Biochemist: The target is adenylate kinase from Pseudomonadota: MARDDDSPAAEHSPGLDLGRRLIIRDIEIAGSGVIILTGPSSCGKGEIAKAMCELLSISRDRWLSMGDILRRTYERARSPEFVRLLEERYSISDKVPILDCIDTTPELARKVEEQSVALAAALAEKRGASADWRTASQLDWLEYCTTHGLLVPNRWTQALIAADIQQLPDLHRKIFLLDGYPRTRVAAERLLEDLSALGLPVLKVLHLSISKQEMLHRAGLRGRIDDDKASLLKRFDFYIESVQPSVDYLKEKLGADRIALIDAHQPHYTIVNGESRFDLDRSIESVVRSALRGLGLPRFVIGRMLASRDARALDDQLAAQ

The starting minibinder is: MEEREEAEEEFEKFFEELEKKLRDGKGISKSELKKMLEKFQAMLYKLFDRNFRMRIFFKLEIR

This is the structural model for those sequences.
Amino acid sequence: MARDDDSPAAEHSPGLDLGRRLIIRDIEIAGSGVIILTGPSSCGKGEIAKAMCELLSISRDRWLSMGDILRRTYERARSPEFVRLLEERYSISDKVPILDCIDTTPELARKVEEQSVALAAALAEKRGASADWRTASQLDWLEYCTTHGLLVPNRWTQALIAADIQQLPDLHRKIFLLDGYPRTRVAAERLLEDLSALGLPVLKVLHLSISKQEMLHRAGLRGRIDDDKASLLKRFDFYIESVQPSVDYLKEKLGADRIALIDAHQPHYTIVNGESRFDLDRSIESVVRSALRGLGLPRFVIGRMLASRDARALDDQLAAQ
Amino acid sequence: MEEREEAEEEFEKFFEELEKKLRDGKGISKSELKKMLEKFQAMLYKLFDRNFRMRIFFKLEIR
């Protein structure tokens, strides 16, 4: 990284070309460690993570989201070396049926059985022949969960995230963003143990929050919602019962000054052809401003950062013509 | 809370003063610029957790 320390200079330079504005081009967090972005599984968290990475110069390969981790695991499972790593280091077998594993709880077994029809179909497609769902390996179950949007066991998630963190280049010189994990208290405990073993600090936890009232109001604005109130309340209950305790644990262990509570519900509307329309870009920007405030950036700096980003985007657009 | 707001106002005034000096072409030395940027960084550090530091990169641009 270069600074202007190498510039030749006179102590008094009245002839400096000062017809220019001073802009904030980039901001970088020095050192190693993780910024944790957590909150309810509503839309917008991914857009906030993307904007944060752009504004803080965090490269895409250092943005570790839970969905991306699971998908990368699925893609890499074609490699015999990675399959061996999963079995030897993390006890995730591609050969042992999940129902036969010693550490498969009765609860997990019931979850697998509940999926028996769809799982059998997925195995049949994969194997090219009729398949008994009871023959699904642990790896087969992992693949099934990732393709069907189901939660994987906490032990697997913990192991996969630890593996992905350890594989980051320049782990002790650059920060990374952990998006959407941890989602349980147990996961938070293991994450802090893993980070401590690696010598990596948690720099800040950005906790996106939305009230029950705001969540229901937002659902009402979407238009087809009356029958899904119970489903929405269940999602909010899961957030309260699972995600919130993970944040509470992080606050207890890291201290309140490491946790920033960010209002995730900051909707903006624009008038288009006489109609009020939800303005996604401005809404995301408001939450991003709050997240940057949570990191401690002054309002003035945030404003200059966003103005510089917008100006660069316009210049890029004009150059492409 | 009030202390942070005062610090942010002082920070903004510093940045505006520096920008004005650079724009006006009034004999700001490299040494003076470095000192102003160091004070700017120190103020920013007071606003962050002491466990990490922000680096801010500037560019002079005609606008």

Structural biologist: Every structure and outcome here is a computed prediction of the interface, with no laboratory measurement behind it.

Biochemist: The first round is D24Y, in the binder's first helix. How does it fare?

Structural biologist: It ranks higher and becomes the reference. The aspartate has no stable partner, whereas tyrosine lies against the target's P14, G15, L16 and D17. The binder's neighboring R23 also gains a salt bridge to target D17. The ring probably gives this loop a broad surface to settle on, while removing a negative charge near D17.

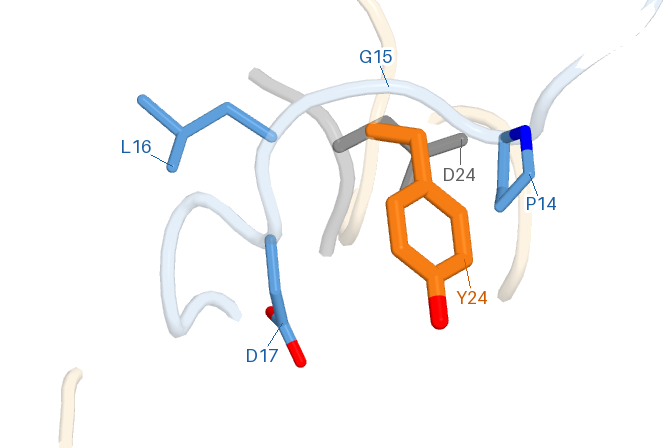
D24Y beside target P14, G15, L16 and D17, with the old binder overlaid on the new pose, the old side chain gray, the new one orange and target residues blue. The close-ups each come from a single predicted structure, whose polar contacts are dashed; a bond that most other predictions lack is treated as absent in the text.

Biochemist: What about L18I+G27P?

Structural biologist: The ranking is about level, so neither is kept. Isoleucine in the first helix only grazes target L22, which leucine packs against, and the loop proline merely brushes target R20.

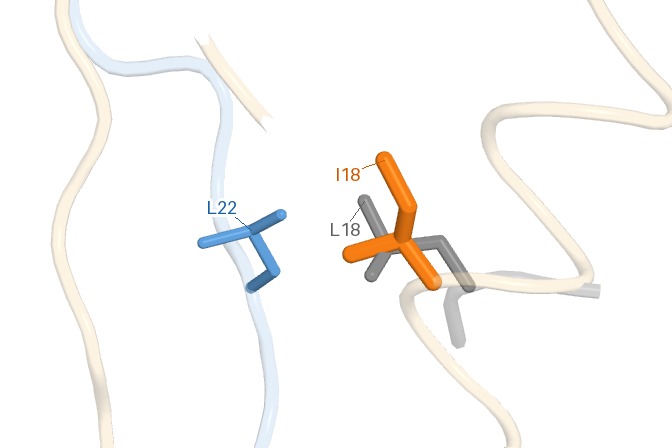
L18I beside target L22.

Biochemist: And F48M+L60V?

Structural biologist: This pair ranks higher and is carried forward. In the loop after the second helix, methionine keeps phenylalanine's contacts with target G296 and L297 but gives up L295. On the binder's strand, valine rests against target R20, which leucine hardly reaches. A flexible side chain and a compact, strand-favoring one may fit more easily, but their contributions can't be separated.

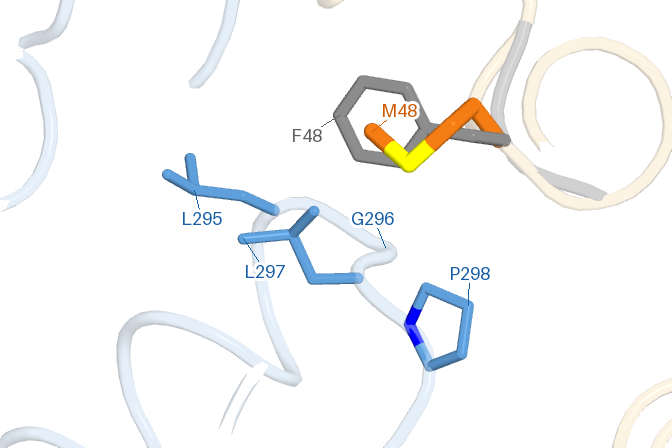
F48M with target L295, G296, L297 and P298.

Biochemist: What does R23E do in the first helix?

Structural biologist: It ranks lower, so arginine stays. The binder's R23 packs against target D17 and R21, forms a salt bridge with D17 and makes a backbone hydrogen bond to target L18. Glutamate loses all that, and binder Y24 loses D17 too. Charge repulsion from D17 plausibly unsettles the loop.

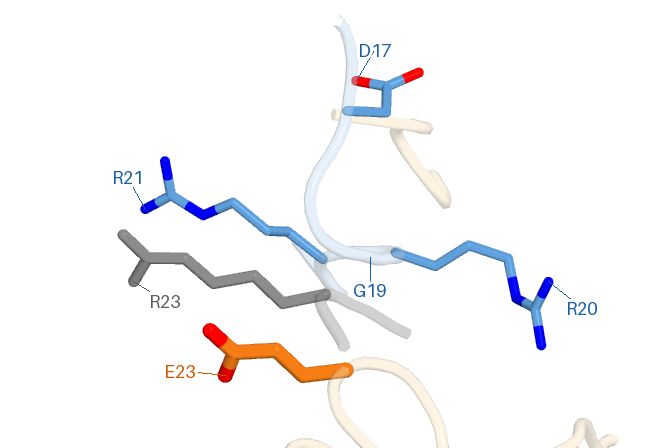
R23E with target D17, G19, R20 and R21.

Biochemist: In the second helix, L37F+F40V?

Structural biologist: It ranks about the same, and the reference stands. Phenylalanine at 37 meets target L22 just as leucine does, and valine at 40 loses only a glancing contact with target V301.

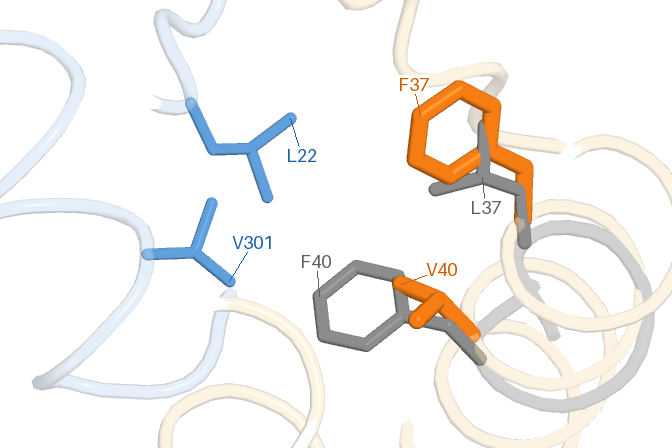
L37F+F40V with target L22 and V301.

Biochemist: How about F15L+G25D+F57N?

Structural biologist: That ranks far lower and is dropped. The binder's F15, in the first helix, spans target L22, F300 and R304; leucine reaches only F300. Aspartate at loop position 25 loses glycine's backbone hydrogen bond to target R20. The pose shifts, and strand position 57 pairs with target E28 instead of R25 and D26. The strand seems to slip out of register, though any of the edits could be responsible.

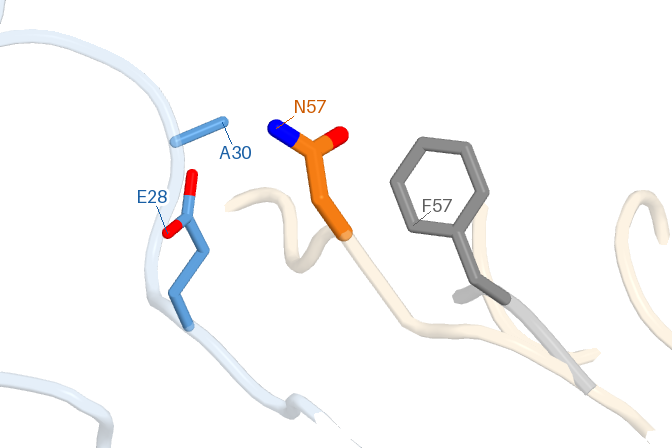
F57N with target E28 and A30, the old binder overlaid on the new pose.

Biochemist: Next is F11L+K21L+K59E.

Structural biologist: The design ranks higher, and all three join the reference. On the strand, glutamate at 59 keeps the backbone bond to target I23 and forms a salt bridge with target R25, where lysine puts like charges together. In the first helix, position 11 trades target P298 and V301 for F300, and L21 just brushes target R20. The charge match is an attractive explanation, but it isn't isolated.

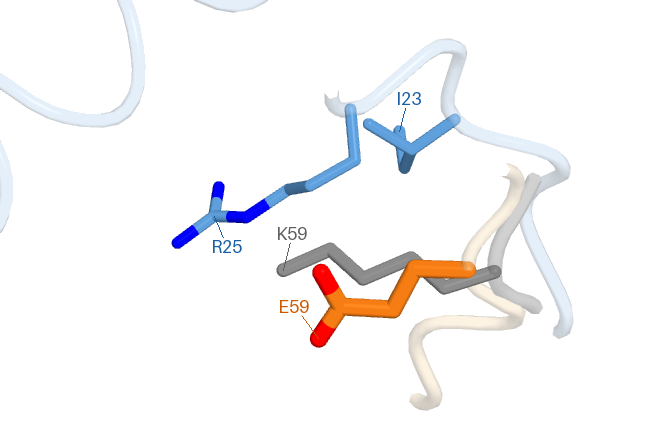
K59E with target I23 and R25.

Biochemist: What happens with F15V+F57S?

Structural biologist: It ranks lower and isn't kept. Valine retains target L22 and F300 but misses R304. Serine preserves the strand's backbone bonds but loses packing on target E28. The pose shifts, and binder E12, L18 and E19 lose packing contacts. Shrinking F15 may disturb how the first helix sits, though position 57 again changes alongside it.

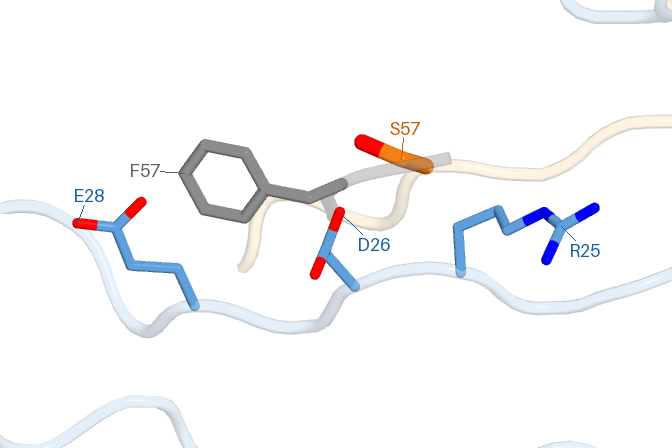
F57S with target R25, D26 and E28.

Biochemist: And L21E+Y24M+R53V+I56V?

Structural biologist: There is no real change in rank, so the reference holds. Glutamate at 21 has no lasting contact, and methionine keeps target L16 while losing P14 and D17. Valine at loop position 53 preserves the backbone bond to target A30, and valine at strand position 56 still meets target I24 and I27. Tyrosine's wider coverage apparently isn't essential in this combination.

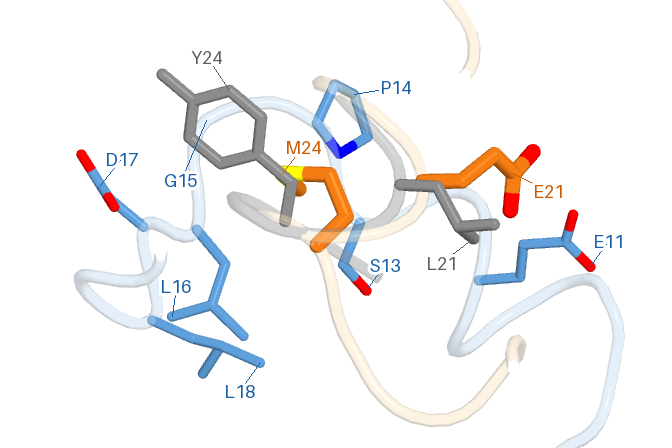
Y24M+L21E with the target stretch around P14, L16 and D17.

Biochemist: What of L11F+L22Y+R23K+F52N?

Structural biologist: These rank far lower and are discarded. Phenylalanine at 11 still meets target F300, tyrosine at 22 adds packing on target R20 and R21, and lysine keeps the D17 salt bridge but stops packing on R21. At loop position 52, asparagine exchanges packing on target I29, L203 and L295 for hydrogen bonds to K204 and the L295 backbone. Binder F57 also loses its backbone bond to target R25. A polar residue in that hydrophobic patch is a reasonable suspect among the four.

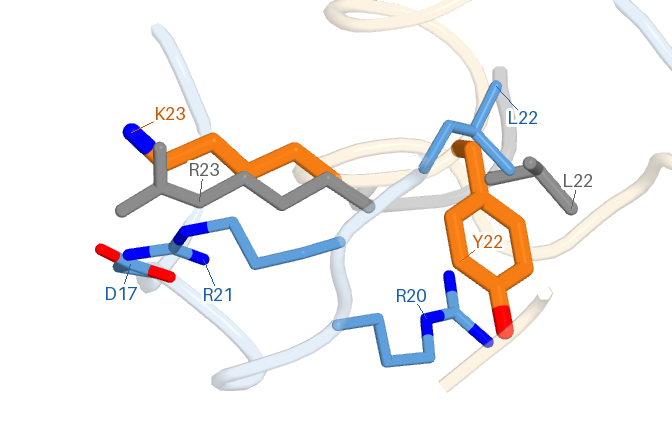
R23K+L22Y with target D17, R20, R21 and L22.

Biochemist: In the first helix, E12K+E17Y?

Structural biologist: It ranks about level, and neither is adopted. Position 12 packs on target F300 with either charge, perhaps through the side chain's hydrocarbon stem. Neither residue at 17 finds a steady partner.

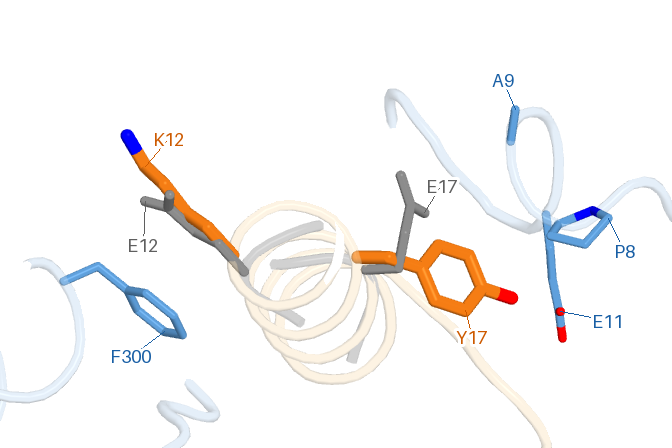
E12K+E17Y with target P8, A9, E11 and F300.

Biochemist: How does K20Y+R55K compare?

Structural biologist: Much the same, leaving the reference unchanged. Tyrosine in the first helix gains a hydrogen bond to the backbone of target H12, while binder L22 and G25 lose theirs to target R20. Lysine on the strand keeps the backbone bond to target E28 but exchanges that salt bridge for packing on A30. Gains and losses may cancel.

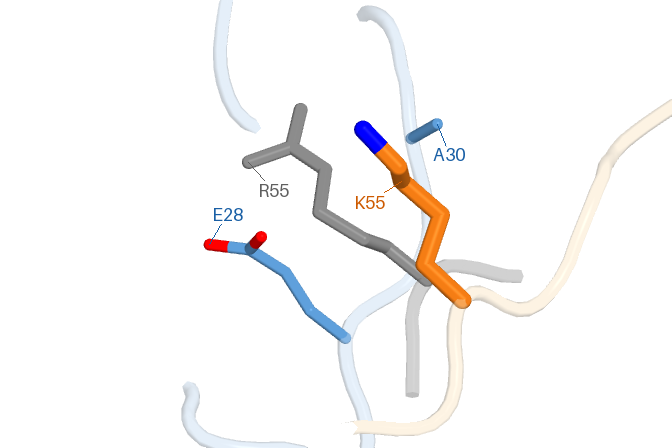
R55K with target E28 and A30.

Biochemist: And L22Q+F57K+E61H?

Structural biologist: It ranks neither higher nor lower and is set aside. Glutamine packs on target R20 instead of target L22. Lysine at 57 adds a hydrogen bond to target S57, and histidine at 61 packs on target I23. Both keep their backbone pairing, which suggests that these strand positions accept varied side chains.

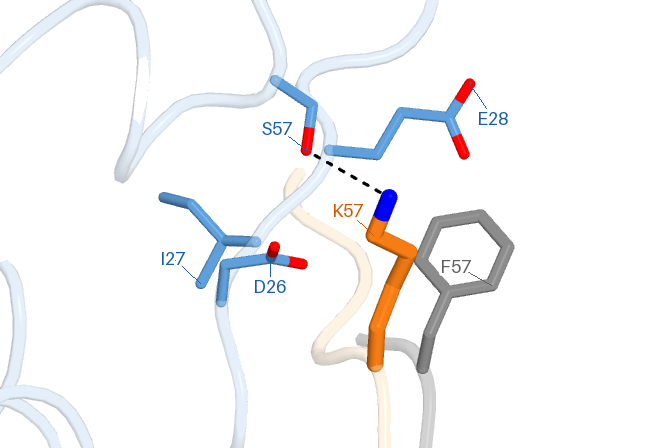
F57K with target D26, I27, E28 and S57.

Biochemist: What about L11R+R23K?

Structural biologist: The pair ranks far lower and goes no further. Arginine at 11 loses target F300 and only skims P298; a charge probably suits that nonpolar surface poorly. Lysine at 23 keeps the backbone bond to target L18 but loses the D17 salt bridge and the packing on D17 and R21. Both designs with this lysine fall sharply, though both carry other edits.

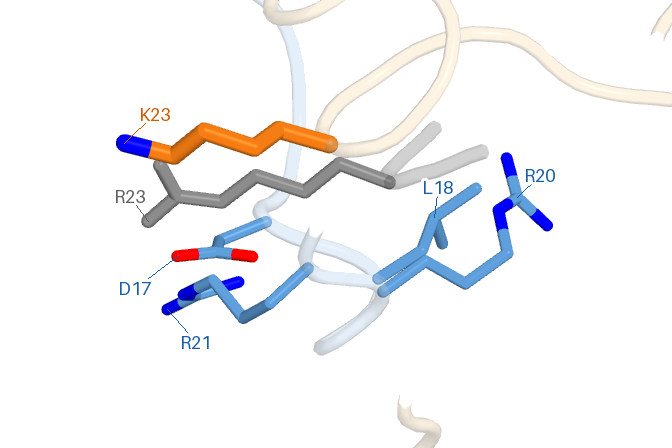
R23K with target D17, L18, R20 and R21.

Biochemist: Then L44P+R55E+I62L?

Structural biologist: Far lower, so the reference remains. Proline loses leucine's contact with target P298 and may distort the second helix. Glutamate at 55 keeps its backbone bond but replaces the salt bridge to target E28 with a like-charge pairing. Leucine at the strand's end packs more closely on target R20. Either of the first two edits could explain the fall.

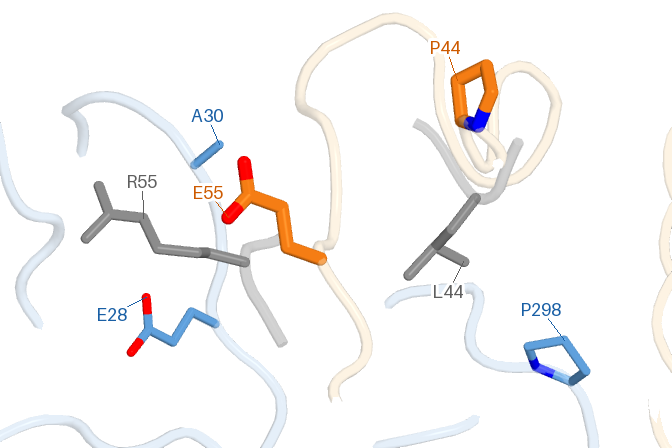
R55E+L44P with target E28, A30 and P298.

Biochemist: How does E17Y+L22V+F52L+F57N do?

Structural biologist: It ranks higher, and all four are kept. Tyrosine at 17 now reaches target P8 and A9. Valine at 22 adds packing on target R20 and R21, and leucine at 52 preserves the contacts with target I29, L203 and L295. Asparagine at 57 loses packing on target E28 but stays paired with R25 and D26, adding a hydrogen bond to D26. E17Y and F57N appear earlier without a gain, so their surroundings may matter, and no single edit earns the credit.

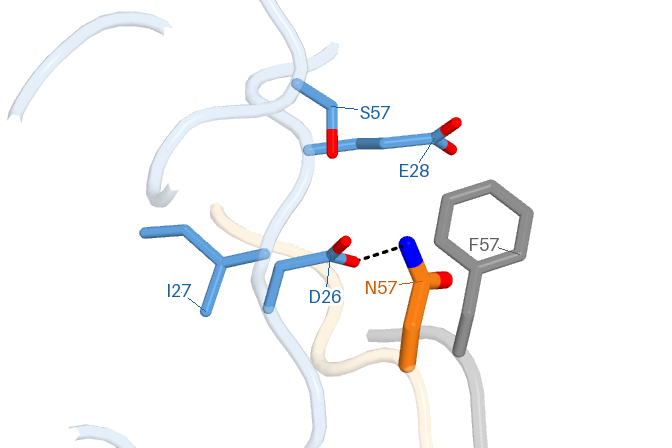
F57N with target D26, I27, E28 and S57.

Biochemist: Which design is best overall?

Structural biologist: That last one, which ranks far higher than the start and has a confidently predicted interface. It carries F11L+E17Y+K21L+L22V+D24Y+F48M+F52L+F57N+K59E+L60V.

Its sequence is: MEEREEAEEELEKFFEYLEKLVRYGKGISKSELKKMLEKFQAMLYKLMDRNLRMRINFEVEIR

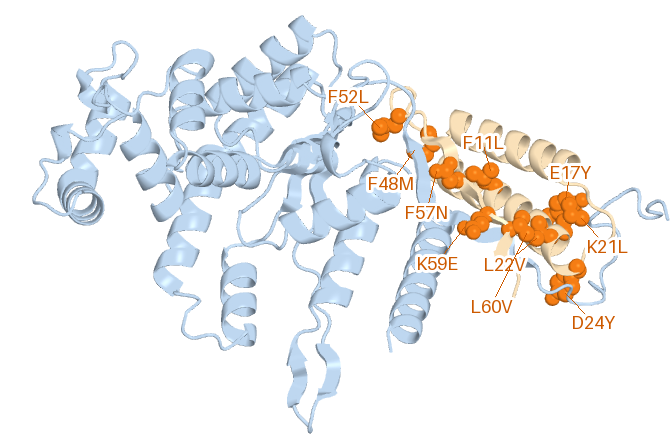
The whole final complex, with the target pale blue, the binder pale orange and side chains that differ from the start as orange spheres.

Biochemist: So what does this target want from a binder?

Structural biologist: The predictions favor a strand, roughly binder positions 53 to 63, whose backbone pairs with the target from A30 back to G19. Position 57 accepts polar side chains, while glutamate at 59 complements target R25.

Beside that strand, they favor hydrophobic side chains: binder L11 and F15 on target F300, L44 on P298, M48 on L297, leucine or phenylalanine at 52 against I29, L203 and L295, and M54, I56 and F58 along the target's strand. For the target loop around D17, they favor arginine at 23 and tyrosine at 24, although methionine there is tolerated in one combination.

The clearest thing to avoid is glutamate at 23. Lysine there, a smaller residue at 15, arginine at 11, aspartate at 25, proline at 44, asparagine at 52 and glutamate at 55 also deserve caution, though each appears only alongside other edits in lower-ranking designs.